Fitting a helical minibinder to a hydrophobic site on a Woeseia protein

A surface rich in leucine, isoleucine and phenylalanine poses a problem of shape. Nonpolar side chains offer little directional bonding, so a binder must displace water by fitting them closely, while finding partners for any polar groups it covers. The target here, a water stress and hypersensitive response domain-containing protein from Woeseia, presents such a surface, built mostly from strands with a helical stretch alongside.

Target sequence: MSLLFSACASQGPAIESPVVEISSIELLELNLRRQTFRLHFDVANPNPFPLPVKSVQYTVFLESRQFASGETGSRFTVPARGESTFDISVDLDLMSTAASFASLLRSGTSRPIPYQVNGSVAVGIPFTPPLRFTQDGTILVR

Starting binder sequence: LLELLLFGLRIFFAILKDIVRRQARRARRRGRSRRRRRRRVRRHERLLEQIEEVAERAMRIMEEQA

This is the structural model for those sequences.
Amino acid sequence: MSLLFSACASQGPAIESPVVEISSIELLELNLRRQTFRLHFDVANPNPFPLPVKSVQYTVFLESRQFASGETGSRFTVPARGESTFDISVDLDLMSTAASFASLLRSGTSRPIPYQVNGSVAVGIPFTPPLRFTQDGTILVR
Amino acid sequence: LLELLLFGLRIFFAILKDIVRRQARRARRRGRSRRRRRRRVRRHERLLEQIEEVAERAMRIMEEQA
């Protein structure tokens, strides 16, 4: 009995990753110097305990070149087995990356272009390192 | 120059649409009933329409900067 019980305890509780989905987008500011949008997200916590989020940071790459990055400073908690929402402002500093876009325009506009989103979620749970996530895909720009 | 900014906006919205399409595929796997799947499909279709509307407005606003 104790050996079997000990084996179950040795598995330790794993934090199941929350399910995050984009729910809407808004335009915040758009001019030659600043291109900012707000993304709204729905998040579901499959865990039987609250998931306190301290921050989310991300970097977007397009063909190995950084296209965008950011971090939300907002804290929020997803209830145990519950749902919540949050938003992130996305800054597209296109003027400062214009040279990278020019190269991409010449070399990649006629074929699928790979992108990658790398991010991490800092959680307020003891002994829990940041939860990392990656989203890969391809786009065709017309 | 304005052309590069417009190109960058097209990239942003193309990435966003691809993320949402992948999101929709994952959500179908979670849907157990026909009713829940239909609701998720309509929700993702609505989201893609909103993204297109925001993209069109953004392109128009940026073109007016010229």
């Amino acid at each position: 009995m104790s050996l079997l019980f000990s084996a179950c305890a040795s598995q330790g509780p794993a934090i199941e990753s929350p399910v995050v989905e984009i729910s809407s987008i808004e335009l915040l500011e758009l001019n030659l110097r600043r291109q900012t949008f707000r993304l709204h997200f729905d998040v579901a916590n499959p865990n039987p305990f609250p998931l306190p989020v301290k921050s989310v940071q991300y970097t977007v790459f397009l063909e190995s070149r950084q296209f965008a990055s950011g971090e939300t400073g907002s804290r929020f908690t997803v209830p145990a087995r519950g749902e919540s929402t949050f938003d992130i402002s996305v800054d597209l500093d296109l003027m400062s990356t214009a040279a990278s876009f020019a190269s991409l325009l010449r070399s990649g506009t006629s074929r699928p272009i790979p992108y990658q989103v790398n991010g991490s979620v800092a959680v307020g749970i003891p002994f829990t390192p940041p939860l990392r996530f990656t989203q890969d895909g391809t786009i065709l720009v017309r | 120059l304005l052309e590069l900014l417009l190109f960058g906006l097209r990239i942003f919205f193309a990435i966003l649409k691809d993320i949402v399409r992948r999101q929709a595929r994952r959500a179908r796997r979670r849907g157990r009933s026909r009713r829940r799947r239909r609701r998720r499909v309509r929700r993702h279709e609505r989201l893609l329409e909103q993204i297109e509307e925001v993209a069109e407005r953004a392109m128009r606003i940026m073109e007016e900067q010229a």

All structures and binding outcomes described here come from computational prediction, not from measurement.

The binder has 66 residues and meets the target with two helices, the first supplying most of the nonpolar contact. Each mutant is compared with the parent, the best design so far, and replaces it only if it does better. Mutated residues always belong to the binder, and the partners they touch belong to the target.

Looking first at Leu9→Ile, Asp18→Lys and Met62→Tyr, the predicted verdict on binding is neutral. In the first helix, Ile9 keeps the target's Phe37 but loses Leu30, and Lys18 trades a hydrogen bond with Tyr115 for one with the backbone of Thr138. In the second helix, Tyr62 adds hydrogen bonds to Gln35 and the Asn31 backbone. Gains and losses may cancel, and the parent stays.

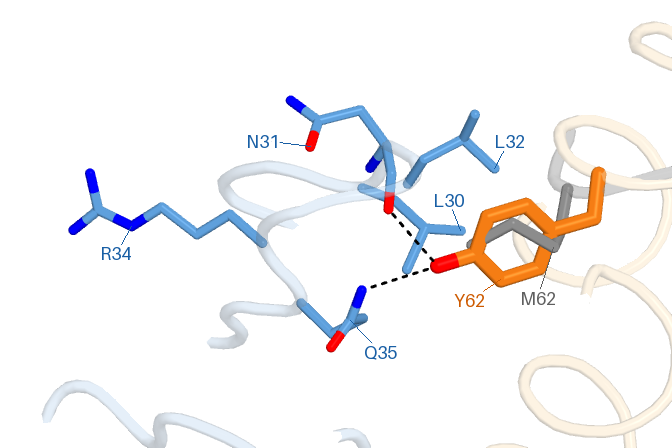
Met62→Tyr near the target's Leu30, Asn31 and Gln35, with the old side chain in gray, the new one in orange and target residues in blue. These views use one predicted model apiece and draw its polar contacts as dashes; the description keeps to bonds found in a majority of the models.

For Ile19→Gln, predicted binding is steady. Isoleucine rests against the target's Tyr115, and glutamine keeps that contact while adding a hydrogen bond to it. An amide must shed water to make such a bond, which may explain the lack of net gain. The mutation is not kept.

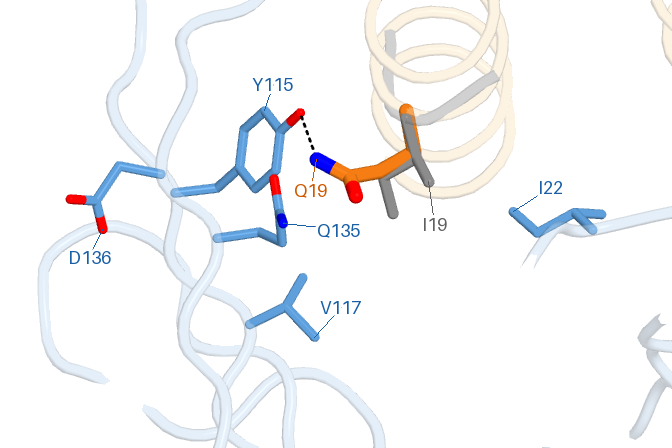
Ile19→Gln with the target's Ile22, Tyr115, Val117 and Gln135.

Against the parent, Ala58→Leu is predicted to make a far poorer binder. Alanine in the second helix touches the target's Phe37, and leucine also reaches Leu27 and Leu30. However, the binder's Leu9 loses Leu30 and its Val54 loses Ile25. The larger side chain probably wedges into a tight space and disturbs its neighbors, so extra contact need not mean better fit.

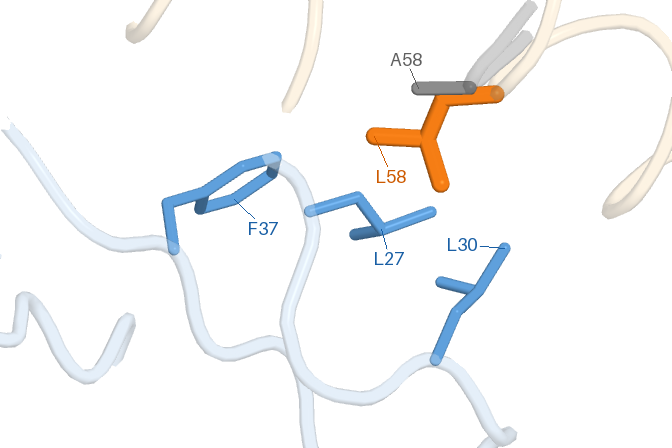
Ala58→Leu with the target's Leu27, Leu30 and Phe37.

Leu4→Asp, Ala27→Val and Arg30→Tyr, applied together, yield a binder predicted to match the parent. Leu4 lies against the target's helical Ala98, Phe101 and Ala102, whereas aspartate only grazes Ala98. Position 27 stays marginal, and Tyr30 gives up the salt bridge to Glu21. Neither lost interaction appears essential, but nothing is carried forward.

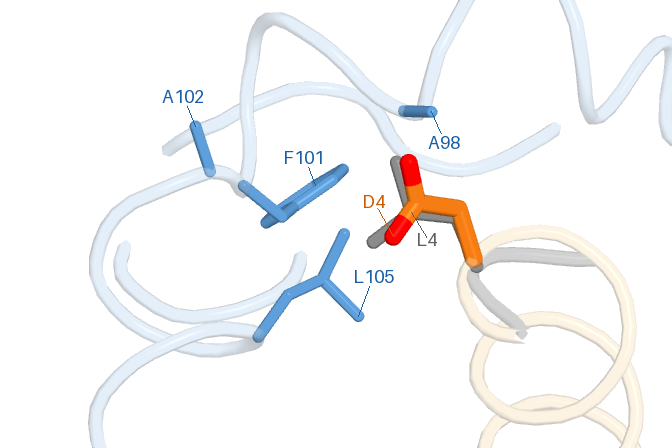
Leu4→Asp with the target's Ala98, Phe101, Ala102 and Leu105.

With Phe7→Tyr in place, modelled binding stays level. Both rings lie against the target's Leu105 and Val141, and the added hydroxyl finds no hydrogen-bond partner there. The binder's Leu4 slips off Phe101 at no apparent cost, and the parent stands.

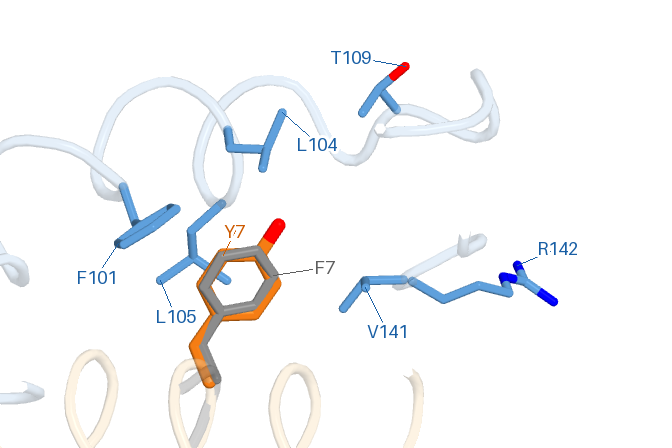
Phe7→Tyr among the target's Phe101, Leu104, Leu105 and Val141.

In silico, Leu5→Ala, Arg26→Leu and Arg40→Gln should not alter affinity. Leu5 touches the target's Leu32, Leu94 and Met95, while alanine merely brushes Leu94. Replacing the arginines removes a hydrogen bond to Gln135 and a salt bridge to Glu21. Exposed polar pairs compete with water, which may be why these seem dispensable. The parent is unchanged.

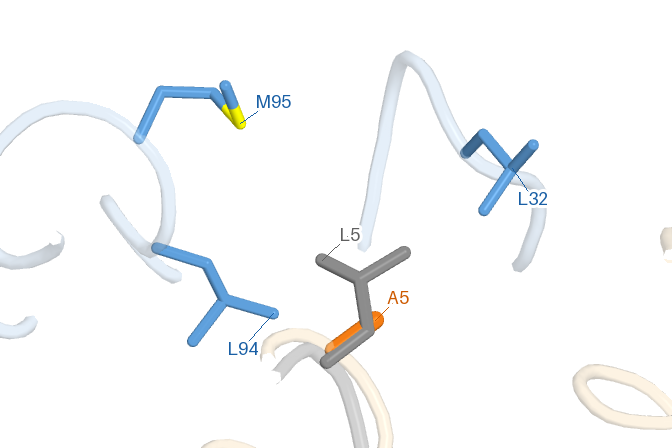
Leu5→Ala with the target's Leu32, Leu94 and Met95.

Looking at Leu5→Ile, Arg10→Glu and Ala58→Leu, the computed verdict is strongly unfavorable. Ile5 retains only the target's Leu32, and position 10 remains at the fringe of Val141 and Arg142. Leu58 again spreads onto Leu27 and Leu30. Since that mutation is very damaging alone, it is the likeliest cause, though the others may contribute.

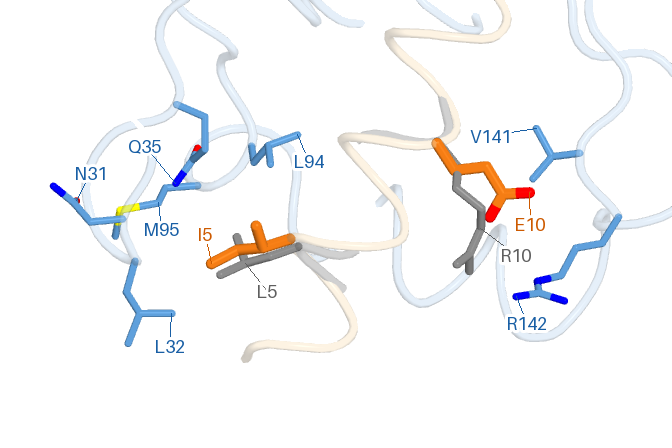
Leu5→Ile and Arg10→Glu with the target's Leu32, Leu94, Met95, Val141 and Arg142.

For Leu9→Trp, Phe13→Pro and Ile19→Phe, predicted binding is much lower. Trp9 exchanges the target's Leu30 for Leu92 and Leu94, Phe19 reaches Ile22, Val117 and Gln135, and Pro13 loses the hold on Phe37. Proline lacks the backbone NH a helix needs, so distortion of the first helix is plausible, but the two bulky rings could also be responsible.

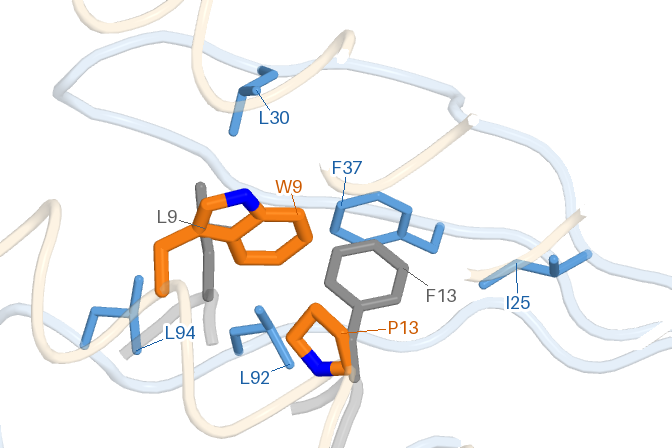
Leu9→Trp and Phe13→Pro with the target's Leu30, Phe37, Leu92 and Leu94.

Against the parent, Phe12→Val, Ile15→Phe and Leu16→Glu are predicted to leave a far poorer binder. In the parent, Phe12 sits among the target's Ile25, Phe37, Phe67, Val90 and Leu92, Ile15 meets Phe67, Tyr115 and Ile139, and Leu16 covers Ile25 and Leu39. The mutant cannot be placed reliably, so its contacts are unknown. Shrinking one core residue, enlarging another and charging a third probably ruins the fit, with the blame impossible to divide.

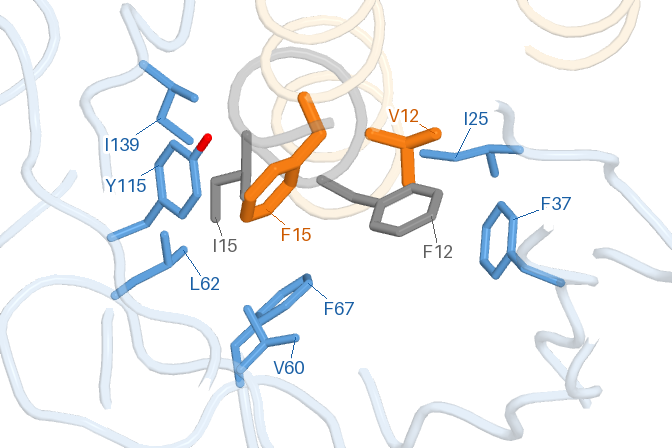
Ile15→Phe and Phe12→Val with the target's Ile25, Phe37, Phe67, Tyr115 and Ile139.

Arg43→Lys, applied to the second helix, yields a binder predicted to be equivalent to the parent. The salt bridge moves from the target's Glu21 to Asp42. One charge pair seems about as good as the other, and arginine stays.

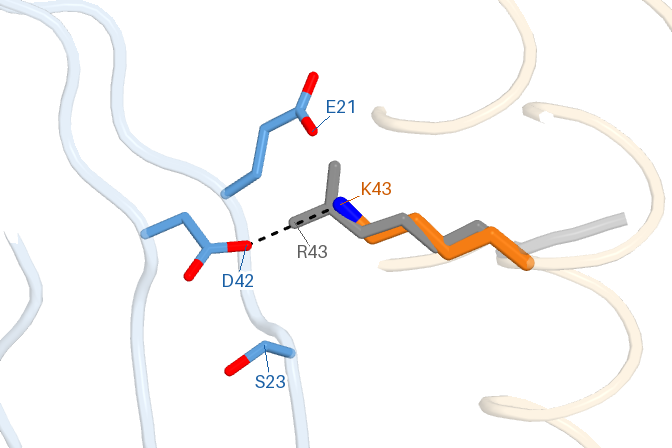
Arg43→Lys with the target's Glu21, Ser23 and Asp42.

With Leu4→Glu, Phe12→Trp and Gln50→Asn in place, predicted binding rises. Glu4 keeps leucine's contacts with the target's helix, and Asn50 preserves the contact with Ser24 and the hydrogen bond to the Ile25 backbone. Trp12 loses Ile25 but stays among Phe37, Phe67, Val90 and Leu92. Its larger ring may fill this hydrophobic pocket better, although no mutant isolates the effect. All three mutations pass into the new parent.

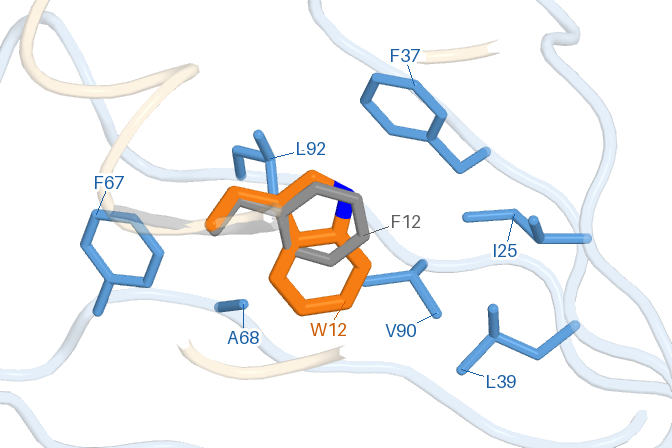
Phe12→Trp among the target's Phe37, Leu39, Phe67, Val90 and Leu92.

In silico, Glu3→Asp, Leu5→Ser and Phe13→Ala should leave affinity about where it is. Position 3 hardly reaches the target's Leu105 either way, Ser5 retains only a faint touch on Leu94, and Ala13 lets go of Phe37. The parent is retained. Tolerance of alanine suggests that losing the ring at position 13 does not by itself explain the earlier proline mutant.

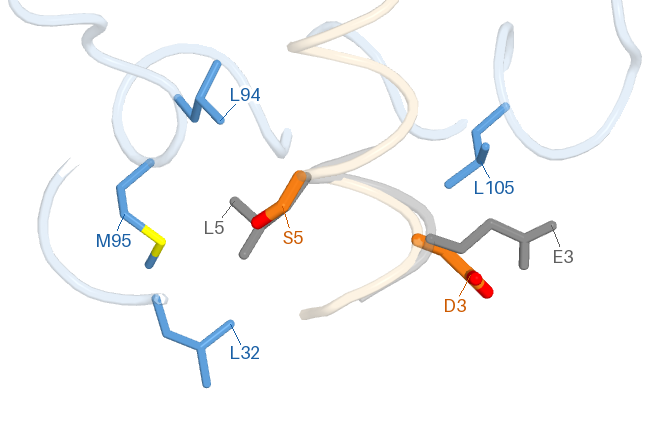
Leu5→Ser and Glu3→Asp with the target's Leu32, Leu94, Met95 and Leu105.

Looking at Phe7→Gln, the predicted verdict is neutral. In this parent the ring touches the target's Phe101, Leu104, Leu105, Thr109 and Val141, and glutamine keeps only Leu105 and Val141. The binder's Glu4 and Ile11 shift their contacts, perhaps compensating. An aromatic ring seems optional here, though Phe7 stays.

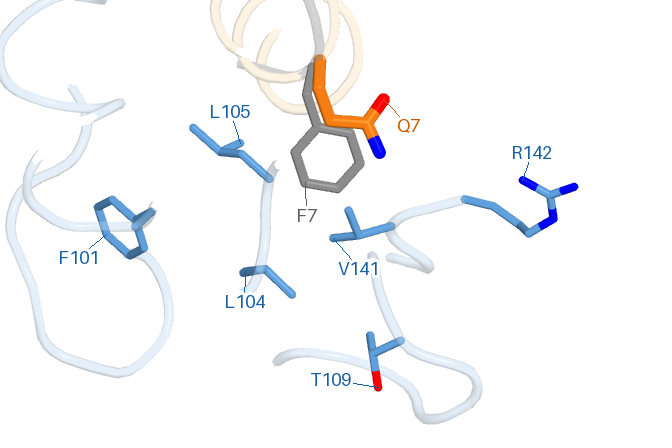
Phe7→Gln with the target's Phe101, Leu104, Leu105, Thr109 and Val141.

For Arg10→Phe, computed binding is steady. Arginine just skims the target's Val141, while phenylalanine settles against it, and the binder's Ile11 loses Phe101. Added nonpolar contact at this edge seems to buy little, and the mutation is dropped.

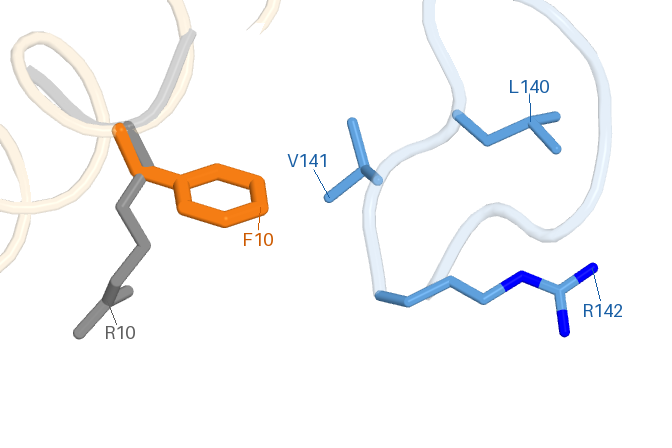
Arg10→Phe with the target's Leu140, Val141 and Arg142.

Against the present parent, Ile19→Gln is predicted to make a better binder. Where isoleucine touches only the target's Tyr115, glutamine also reaches Ile22 and Val117 and hydrogen-bonds to Tyr58. The same mutation is neutral in the starting design, where it bonds to Tyr115 instead. The three intervening mutations may seat the helix so that the amide finds a better partner. Gln19 joins the parent, showing that a mutation's value can depend on its background.

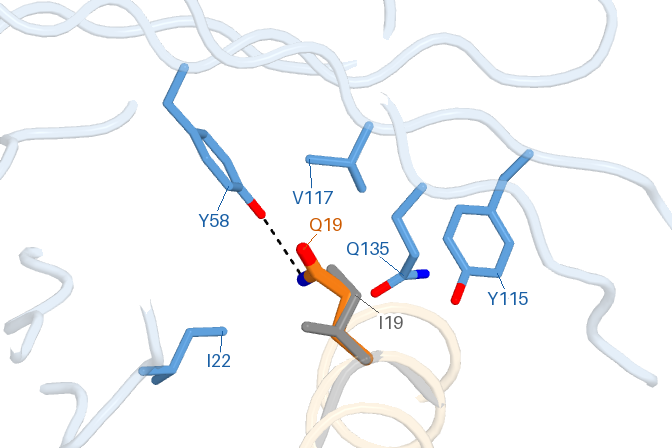
Ile19→Gln with the target's Ile22, Tyr58, Tyr115 and Val117.

Glu4→Phe, Gly8→Pro and Gln65→Asp, applied together, yield a binder predicted to be looser. Phe4 trades the target's Ala102 for Leu105. Pro8 presses against Leu94, Thr97 and Ala98, where glycine makes only glancing contact, and Asp65 largely withdraws from Asn31 and Leu32. Proline may again strain the first helix, but the three effects cannot be separated.

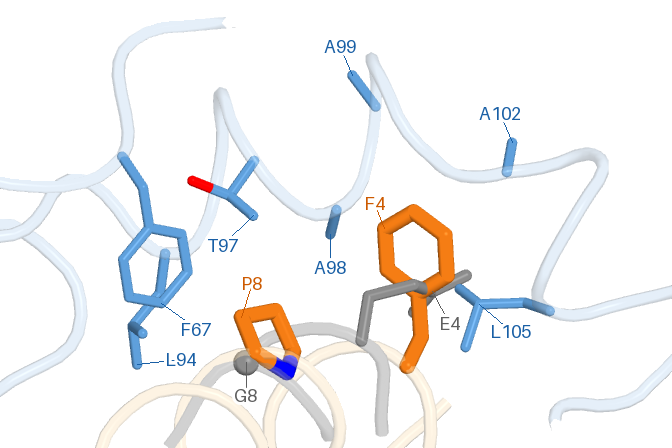
Glu4→Phe and Gly8→Pro with the target's Leu94, Thr97, Ala98, Ala102 and Leu105.

With Ile11→Ala in place, predicted binding stays level. Isoleucine contacts the target's Leu62, Phe67, Phe101, Ile139 and Val141, and alanine scarcely reaches this patch. Neighboring binder residues adjust, but the contacts do not explain why so large a loss is tolerated. The parent keeps Ile11.

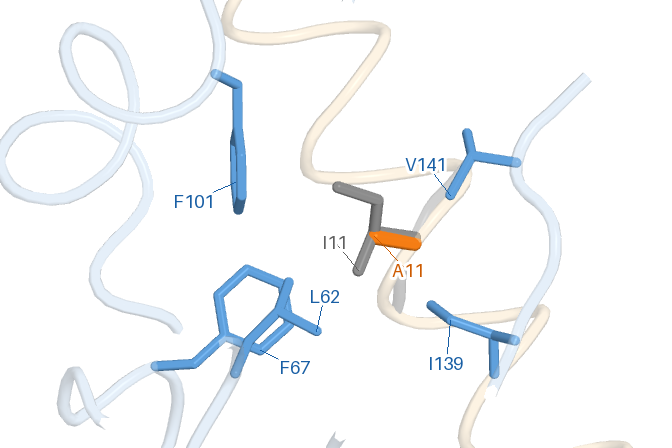
Ile11→Ala with the target's Leu62, Phe67, Phe101, Ile139 and Val141.

In silico, Phe7→Tyr on this parent should not change affinity. Both rings meet the target's Phe101, Leu104, Leu105 and Val141, and the hydroxyl again seems to add nothing. Phenylalanine remains.

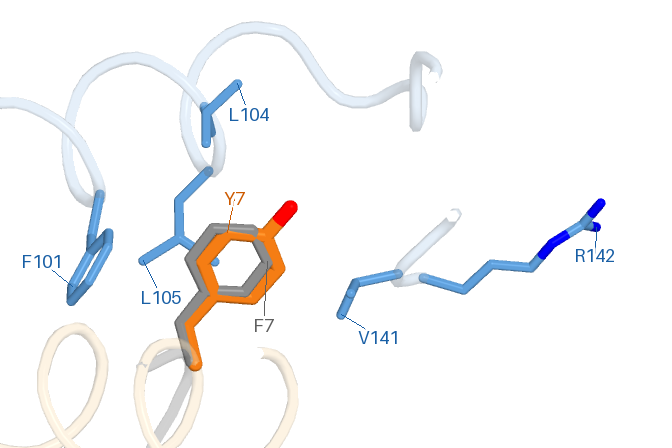
Phe7→Tyr with the target's Phe101, Leu104, Leu105 and Val141.

The best design overall carries Leu4→Glu, Phe12→Trp, Ile19→Gln and Gln50→Asn. It is predicted to bind better than the starting design, with a confidently modelled interface.

Final binder sequence: LLEELLFGLRIWFAILKDQVRRQARRARRRGRSRRRRRRRVRRHERLLENIEEVAERAMRIMEEQA

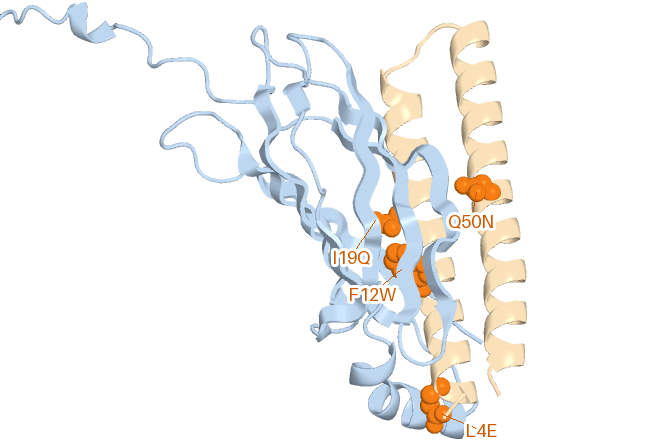
The final complex, with the target in pale blue, the binder in pale orange and side chains that differ from the start as orange spheres.

For this target, the predictions favor an unbroken first helix with a hydrophobic center. That means a large aromatic at binder position 12, facing the target's Phe37, Phe67, Val90 and Leu92, with aliphatic residues at 15 and 16, although these three are tested only in combinations. Beside this core, they favor glutamine at 19 when it can reach the target's Tyr58. In the second helix, they favor a small residue at 58, over the target's Phe37, and the best design keeps an amide at 50 bonded to the target's Ile25 backbone.

Binder positions 4, 5, 7, 10, 11 and 13 appear forgiving, and no single salt bridge to the target's Glu21 looks essential. The clearest thing to avoid is leucine-sized bulk at 58. The predictions also argue, less directly, against proline within the first helix and against reshaping the core while putting a charge into it.